# A nanobody against a cupin domain, mutation by mutation

The starting design is a 126-residue nanobody (VHH) that sits against a cupin domain-containing protein mainly through its CDR2 and CDR3 loops. Nothing here is measured: structures and outcomes are all computed predictions.

Starting nanobody: DVQLVESGGGLVQAGGSLRLSCAASGFTISESLMYWGRQAPGKGREWVSGILHDSDQKAYASSVKGRFTISRDNAKNTLYLQMNNLKPEDTALYYCVKTDYYDSPYYQLNDEFDYWGQGTQVTVSS

Target: MRLPRFIVGWLCDALIGSVAARRRPDVTIGVRTATDYARPGSRLPAGEEPYLERWWVIPRNRWFNVYLHTIHRSDDDRALHDHPWANMSIVLAGGYLEHRHGQPPAERRPGDVVLRGATAAHRLEILDPRPCWTLFVTGRITRLWGFHCPRGWIPHTNFNARDELGLTQGCGEDQEVRP

Numbering runs sequentially along each chain, not by an antibody scheme. In CDR2, Leu52, His53 and Gln57 lie along target residues Ile141 to Leu144, while Asp54 pairs with target Arg140. In CDR3, Asp103 forms a salt bridge with target Arg54, flanked by contacts from Tyr102, Pro105, Tyr106 and Tyr107. Binder Trp47, Ala59 and Tyr60 meet target Thr157, Pro155 and Asn158, respectively.

Each step mutates the incumbent, the best design so far, and is compared with it. Mutations always refer to the binder.

## Step 1: Y102F

Q: Is the Y102F variant predicted to bind better or worse than the incumbent?

A: Neither; about the same, so the starting design stays. Tyr102 touches target Ile141 and hydrogen-bonds through its backbone to target Trp85. In a shifted pose, phenylalanine only grazes the target and binder Asp54 loses its salt bridge, suggesting these contacts are dispensable here.

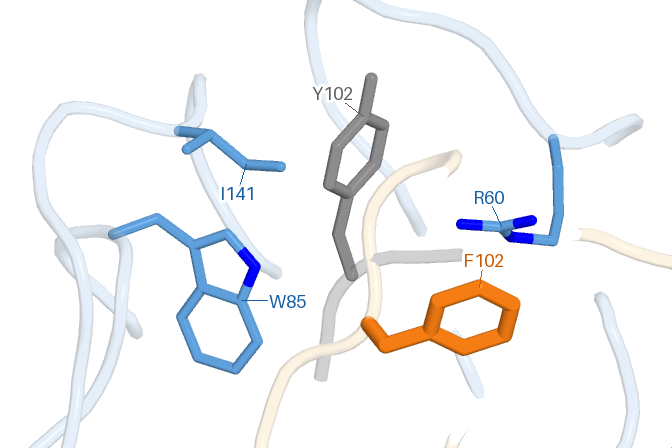
Y102F near target Arg60, Trp85 and Ile141, with the old side chain gray, the new one orange and target residues blue. The close-ups each come from a single predicted structure, whose polar contacts are dashed; the text counts only contacts that most of the models share.

## Step 2: Y102D

Q: What does Y102D do to the predicted strength of the complex?

A: Nothing notable, and it is not kept. The pose shifts, and aspartate trades the bond to target Trp85 for a salt bridge with Arg60 and a hydrogen bond to Tyr67, still touching Ile141. Gains and losses may cancel.

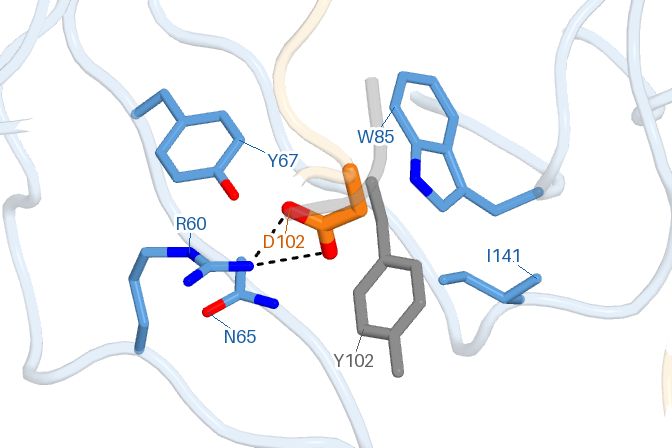
Y102D near target Arg60, Tyr67, Trp85 and Ile141.

## Step 3: Q57I

Q: Does Q57I improve predicted binding?

A: No, it makes it worse. Gln57 rests against target Leu144, seemingly a suitable partner for hydrophobic isoleucine, yet the variant cannot be placed reliably on the target.

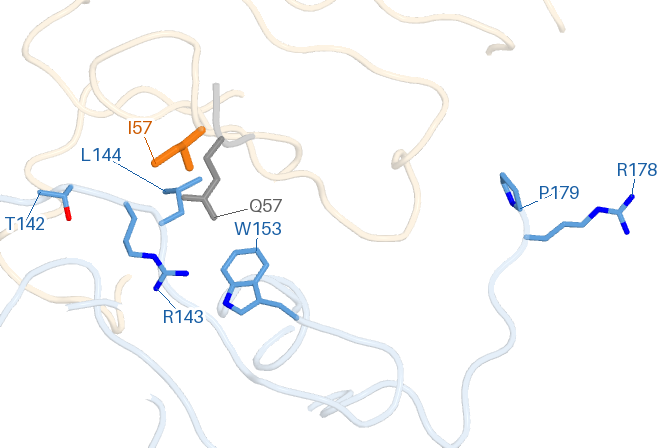
Q57I near target Arg143, Leu144 and Trp153.

## Step 4: Q57V

Q: Is Q57V harmful or helpful to the modelled complex?

A: Harmful. Valine is shorter than glutamine and lacks its amide, so it may lose both reach and hydrogen bonding beside target Leu144. No dependable structure is available to check this.

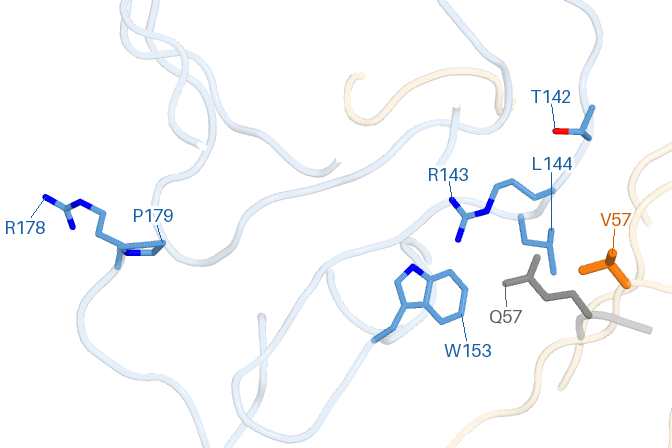
Q57V near target Thr142, Arg143 and Leu144.

## Step 5: E31D, Y102F, Y107R

Q: Does predicted binding rise after E31D, Y102F and Y107R?

A: No, it falls, and the pose becomes uncertain. Glu31 has no steady contact, and Y102F alone is neutral. Suspicion falls on replacing the ring against target His156 and Thr157 with charged arginine, but that mutation is not isolated.

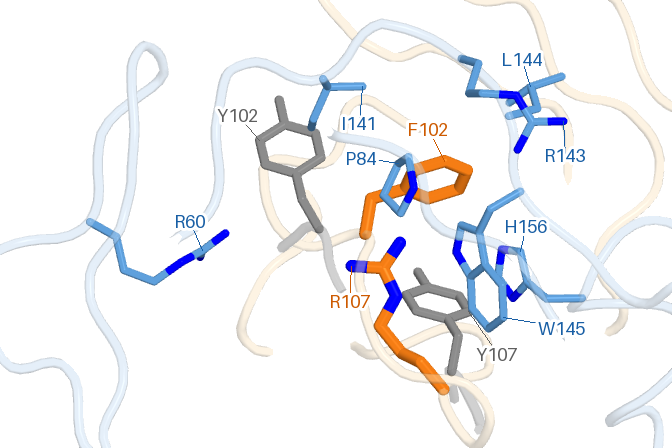
Y102F and Y107R near target Ile141, Trp145 and His156.

## Step 6: L52Y, K58Y, P105D

Q: With L52Y, K58Y and P105D, is binding expected to be better or worse?

A: Worse than the incumbent's. Binder Leu52 contacts target Thr142 and Arg143, Lys58 skims target Leu144, and Pro105 lies against target His81 and Trp145. Added bulk or a charge among rings could be responsible, but the variant's placement is unresolved.

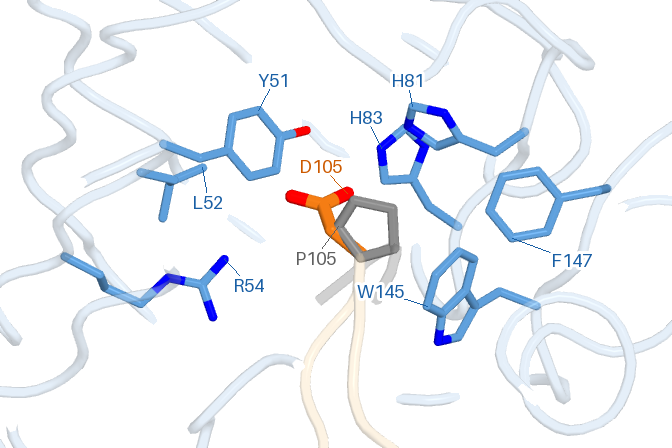
P105D near target His81, His83 and Trp145.

## Step 7: Y102P

Q: How does Y102P affect the computed strength of the complex?

A: Hardly at all, so it is set aside. The pose moves and the backbone bond to target Trp85 disappears, but proline still meets Ile141. In this design, position 102 apparently needs no aromatic ring.

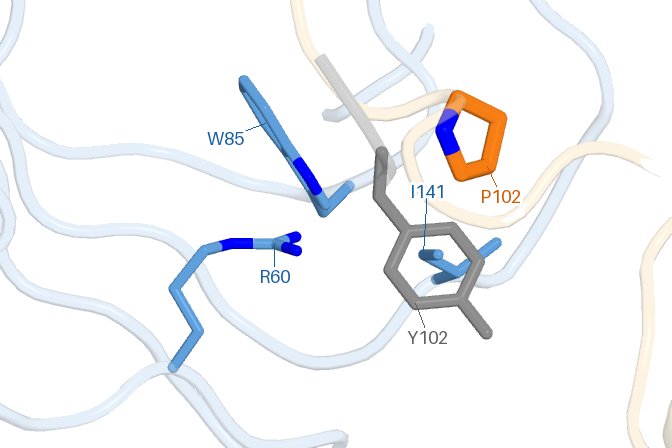
Y102P near target Arg60, Trp85 and Ile141.

## Step 8: L52Q

Q: Is L52Q predicted to improve binding?

A: No, to worsen it, with no clear docking arrangement. Polar glutamine may be a poor substitute for leucine's compact hydrocarbon surface against target Thr142 and Arg143.

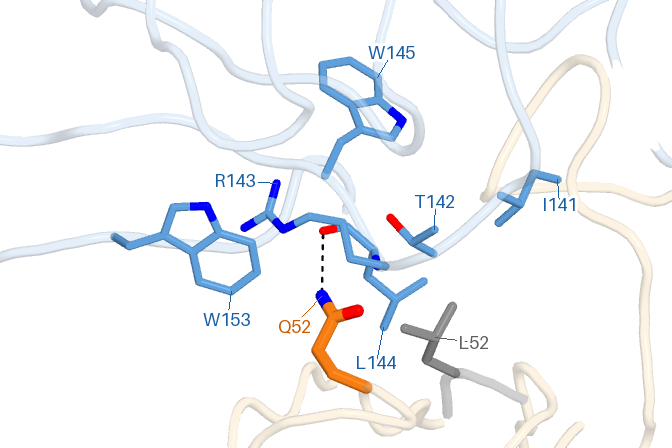
L52Q near target Thr142, Arg143 and Leu144.

## Step 9: Q57F

Q: Is Q57F expected to harm or help the complex?

A: To harm it. Replacing the flexible amide side chain beside target Leu144 with an aromatic one leaves no trustworthy pose. A larger hydrophobe failing too suggests that size alone is not the issue.

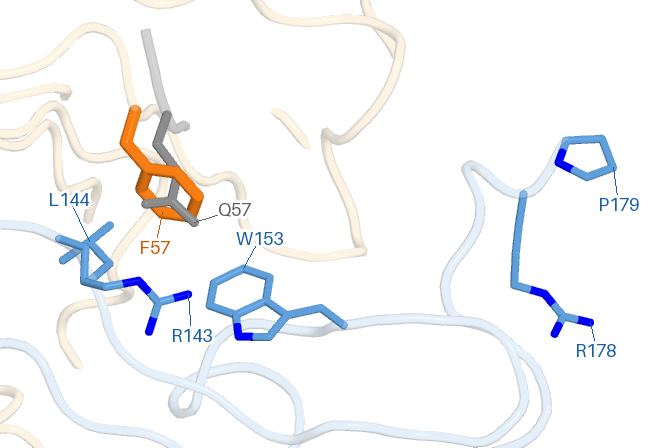
Q57F near target Leu144 and Trp153.

## Step 10: Q57L

Q: Does computed binding rise after Q57L?

A: No, it drops, again without a settled pose. Unlike isoleucine and valine, leucine does not branch next to the backbone, so such branching cannot explain every loss. The missing amide near target Leu144 is the likelier common cause.

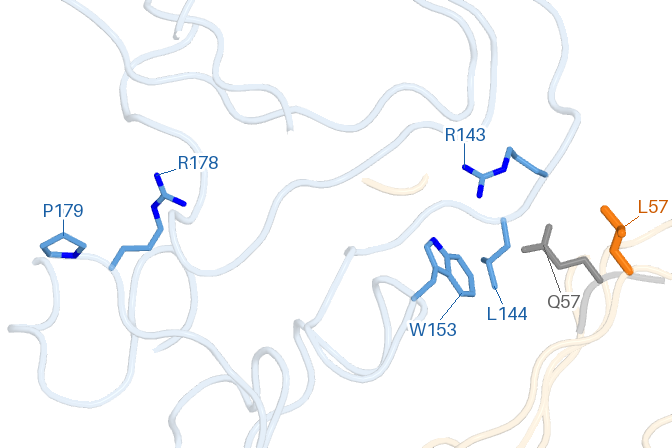
Q57L near target Arg143, Leu144 and Trp153.

## Step 11: L52Y, H53F, K58T

Q: Would the L52Y, H53F, K58T variant bind better or worse in the prediction?

A: Worse than the incumbent, and its contacts cannot be read reliably. Binder Leu52 and His53 fit along target Ile141 to Arg143, while Lys58 is peripheral. Larger rings might crowd this stretch, though no single mutation can be blamed.

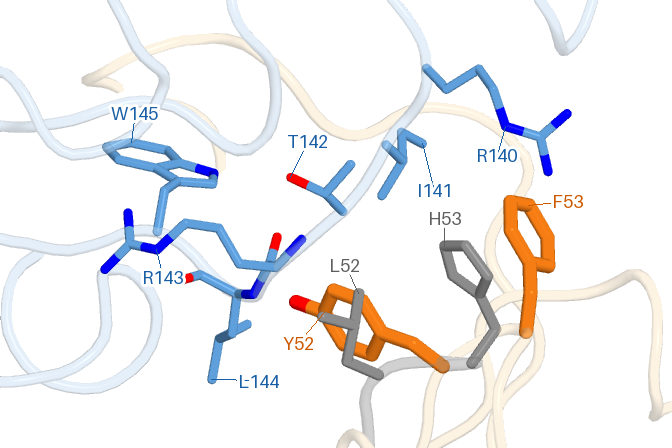
L52Y and H53F near target Ile141, Thr142 and Arg143.

## Step 12: L52F, Q57D, S104G

Q: What do L52F, Q57D and S104G do to the modelled complex?

A: They weaken it, leaving its geometry in doubt. Two sensitive contacts along target Thr142 to Leu144 change together, and glycine may loosen CDR3 where Ser104 brushes target Trp145. Their effects cannot be separated.

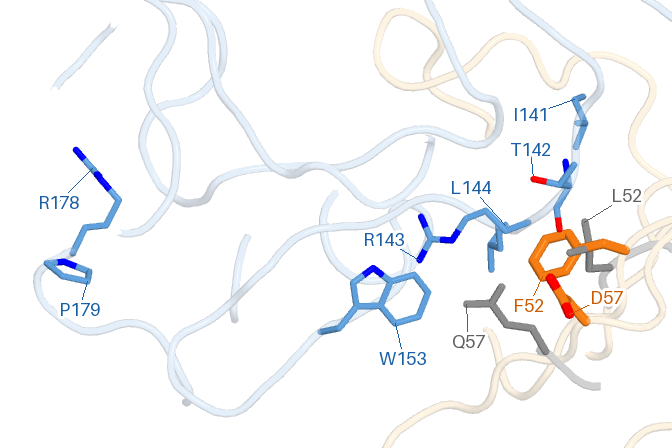
L52F and Q57D near target Thr142, Arg143 and Leu144.

## Step 13: E31D, D100G, Y101F

Q: Do E31D, D100G and Y101F improve predicted binding?

A: No, they make it worse, and no convincing pose emerges. Glu31 has no steady partner, and Asp100 and Tyr101 only graze target Arg60, so the contacts do not explain the loss.

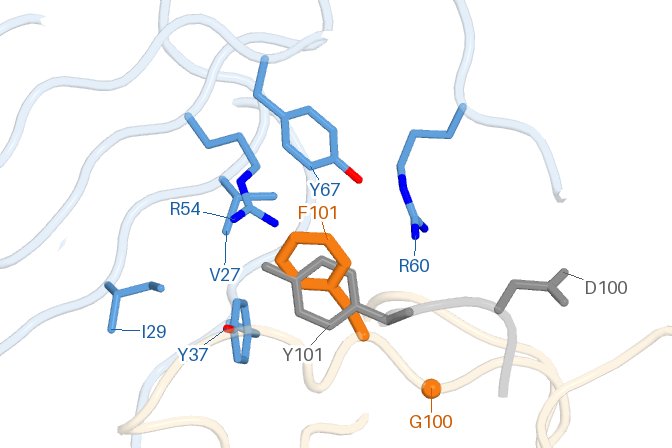
D100G and Y101F near target Tyr37, Arg54 and Arg60.

## Step 14: P105Q

Q: Is P105Q harmful or helpful to the predicted complex?

A: Neither; it is roughly neutral, and the starting design remains the incumbent. Glutamine stays against target His81 and adds a hydrogen bond to it, but gives up proline's contact with Trp145. Binder Lys43 gains a salt bridge to target Glu164, and binder Tyr101 meets target Pro40. Extra contacts need not mean improvement.

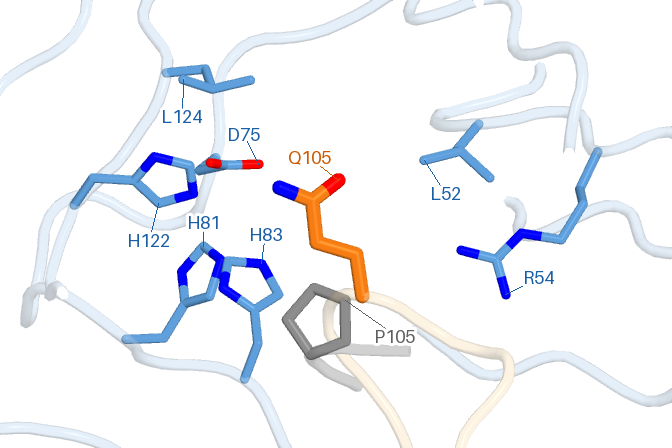
P105Q near target Arg54, His81 and His83.

## Step 15: S104W, Y106S, N110S

Q: Does predicted binding rise after S104W, Y106S and N110S?

A: Yes, it rises, and this variant becomes the incumbent. Where Ser104 merely brushes target Trp145, Trp104 nestles among target Leu52, His81, His83, Pro84, Trp85 and Trp145. It also hydrogen-bonds to target His81 and, through its backbone, to Arg54. Position 106 gives up its packing against target Tyr51, and position 110 has no steady contact before or after.

The pose shifts: binder Tyr102 reaches target Leu144, binder Pro105 reaches target Ile29, and binder Asp54 loses its salt bridge. A broad indole filling a ring-lined pocket is the likeliest explanation for the gain, although S104W is never tested alone.

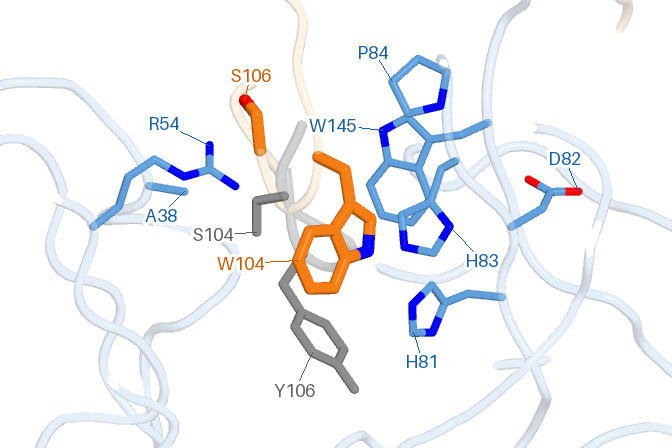
S104W and Y106S near target Arg54, His81, His83, Pro84 and Trp145.

## Step 16: Y101R

Q: Is the Y101R variant expected to bind better or worse than the incumbent?

A: Far worse, so Tyr101 stays. In the incumbent, its ring lies against target Pro40 and Arg60. Arginine would remove that flat surface and put one positive charge beside another, a plausible cause, though the variant has no reliable pose.

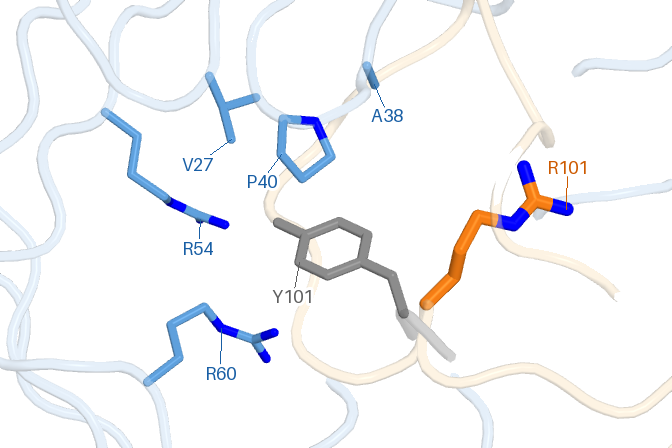
Y101R laid onto the earlier design's pose, near target Pro40, Arg54 and Arg60.

## Step 17: Q108K

Q: What does Q108K do to the predicted strength of the complex?

A: It strengthens it greatly and is carried forward. Gln108 only skims target Thr35 and Ala38, whereas lysine rests against target Asp36. Binder Ser62 also gains a hydrogen bond to target Asn158. Charge attraction may help, but no salt bridge appears, and these modest changes only partly explain so large a gain.

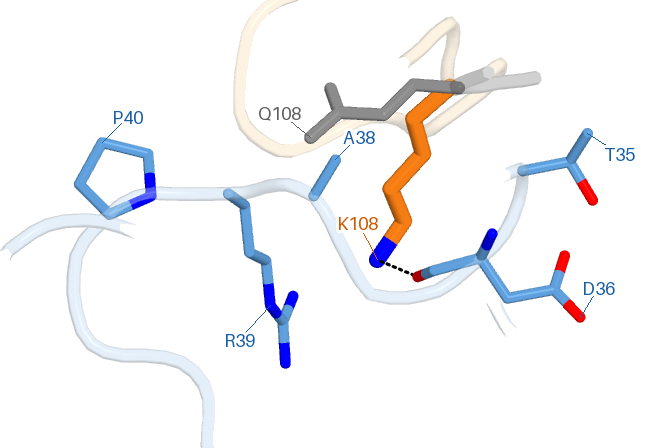
Q108K near target Thr35, Asp36 and Ala38.

## Step 18: Y107F

Q: Does Y107F improve computed binding?

A: Yes, and it is kept. Both rings lie against target His156 and Thr157, while binder Leu52 exchanges its contact with target Thr142 for Leu144. Removing the hydroxyl may spare the cost of partly burying a polar group, though the contacts do not establish this.

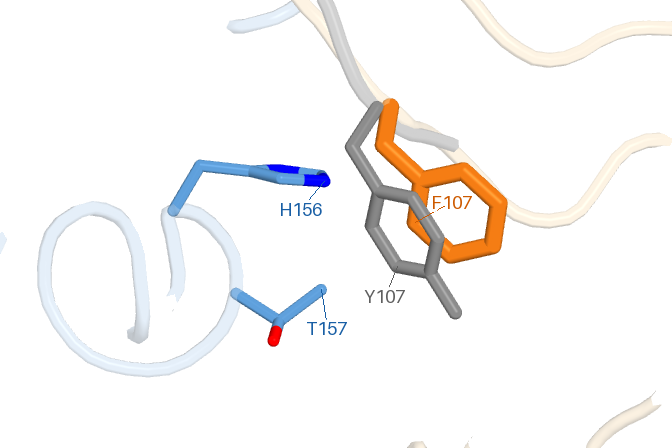
Y107F near target His156 and Thr157.

## The resulting design and what the target favors

The best design carries S104W, Y106S, Y107F, Q108K and N110S. It is predicted to bind far better than the start, with a confidently modelled interface.

Final nanobody: DVQLVESGGGLVQAGGSLRLSCAASGFTISESLMYWGRQAPGKGREWVSGILHDSDQKAYASSVKGRFTISRDNAKNTLYLQMNNLKPEDTALYYCVKTDYYDWPSFKLSDEFDYWGQGTQVTVSS

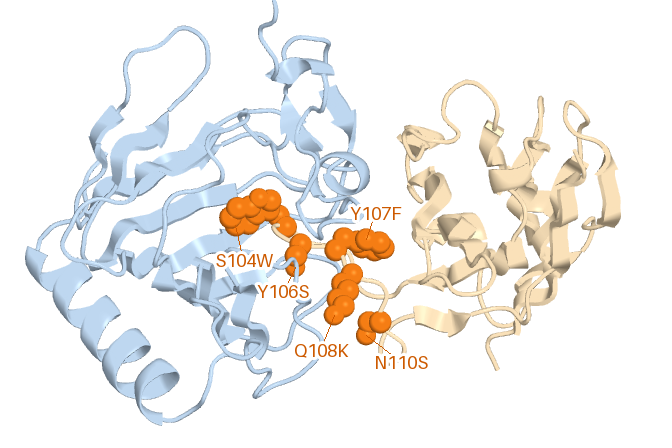
The whole final complex, with the target pale blue, the binder pale orange and side chains that differ from the start as orange spheres.

In CDR3, the predictions favor aromatic side chains: Trp104 in the pocket around target His81 and Trp145, Phe107 against target His156 and Thr157, and Tyr101 against target Tyr37 and Arg60. Support for Trp104 comes only in combination with Ser106 and Ser110. Binder Asp103, never varied, pairs with target Arg54 and Arg60. Lysine is favored at 108, although its contact with target Asp36 is not among the final model's main ones.

In CDR2, the predictions favor keeping leucine at 52 and glutamine at 57. In the final model, Gln57 hydrogen-bonds to the backbone of target Leu144, which none of its hydrophobic replacements could do, and binder Asp54 again pairs with target Arg140.

Binder positions 102 and 105 tolerate the single mutations tried in the starting design, but Tyr102 is much more engaged in the final one, so that freedom may not persist. The predictions argue against hydrophobic residues at 57, glutamine at 52 and arginine at 101. More tentatively, since they appear only in combinations, they also disfavor aromatics at 52, aspartate at 105 and arginine at 107.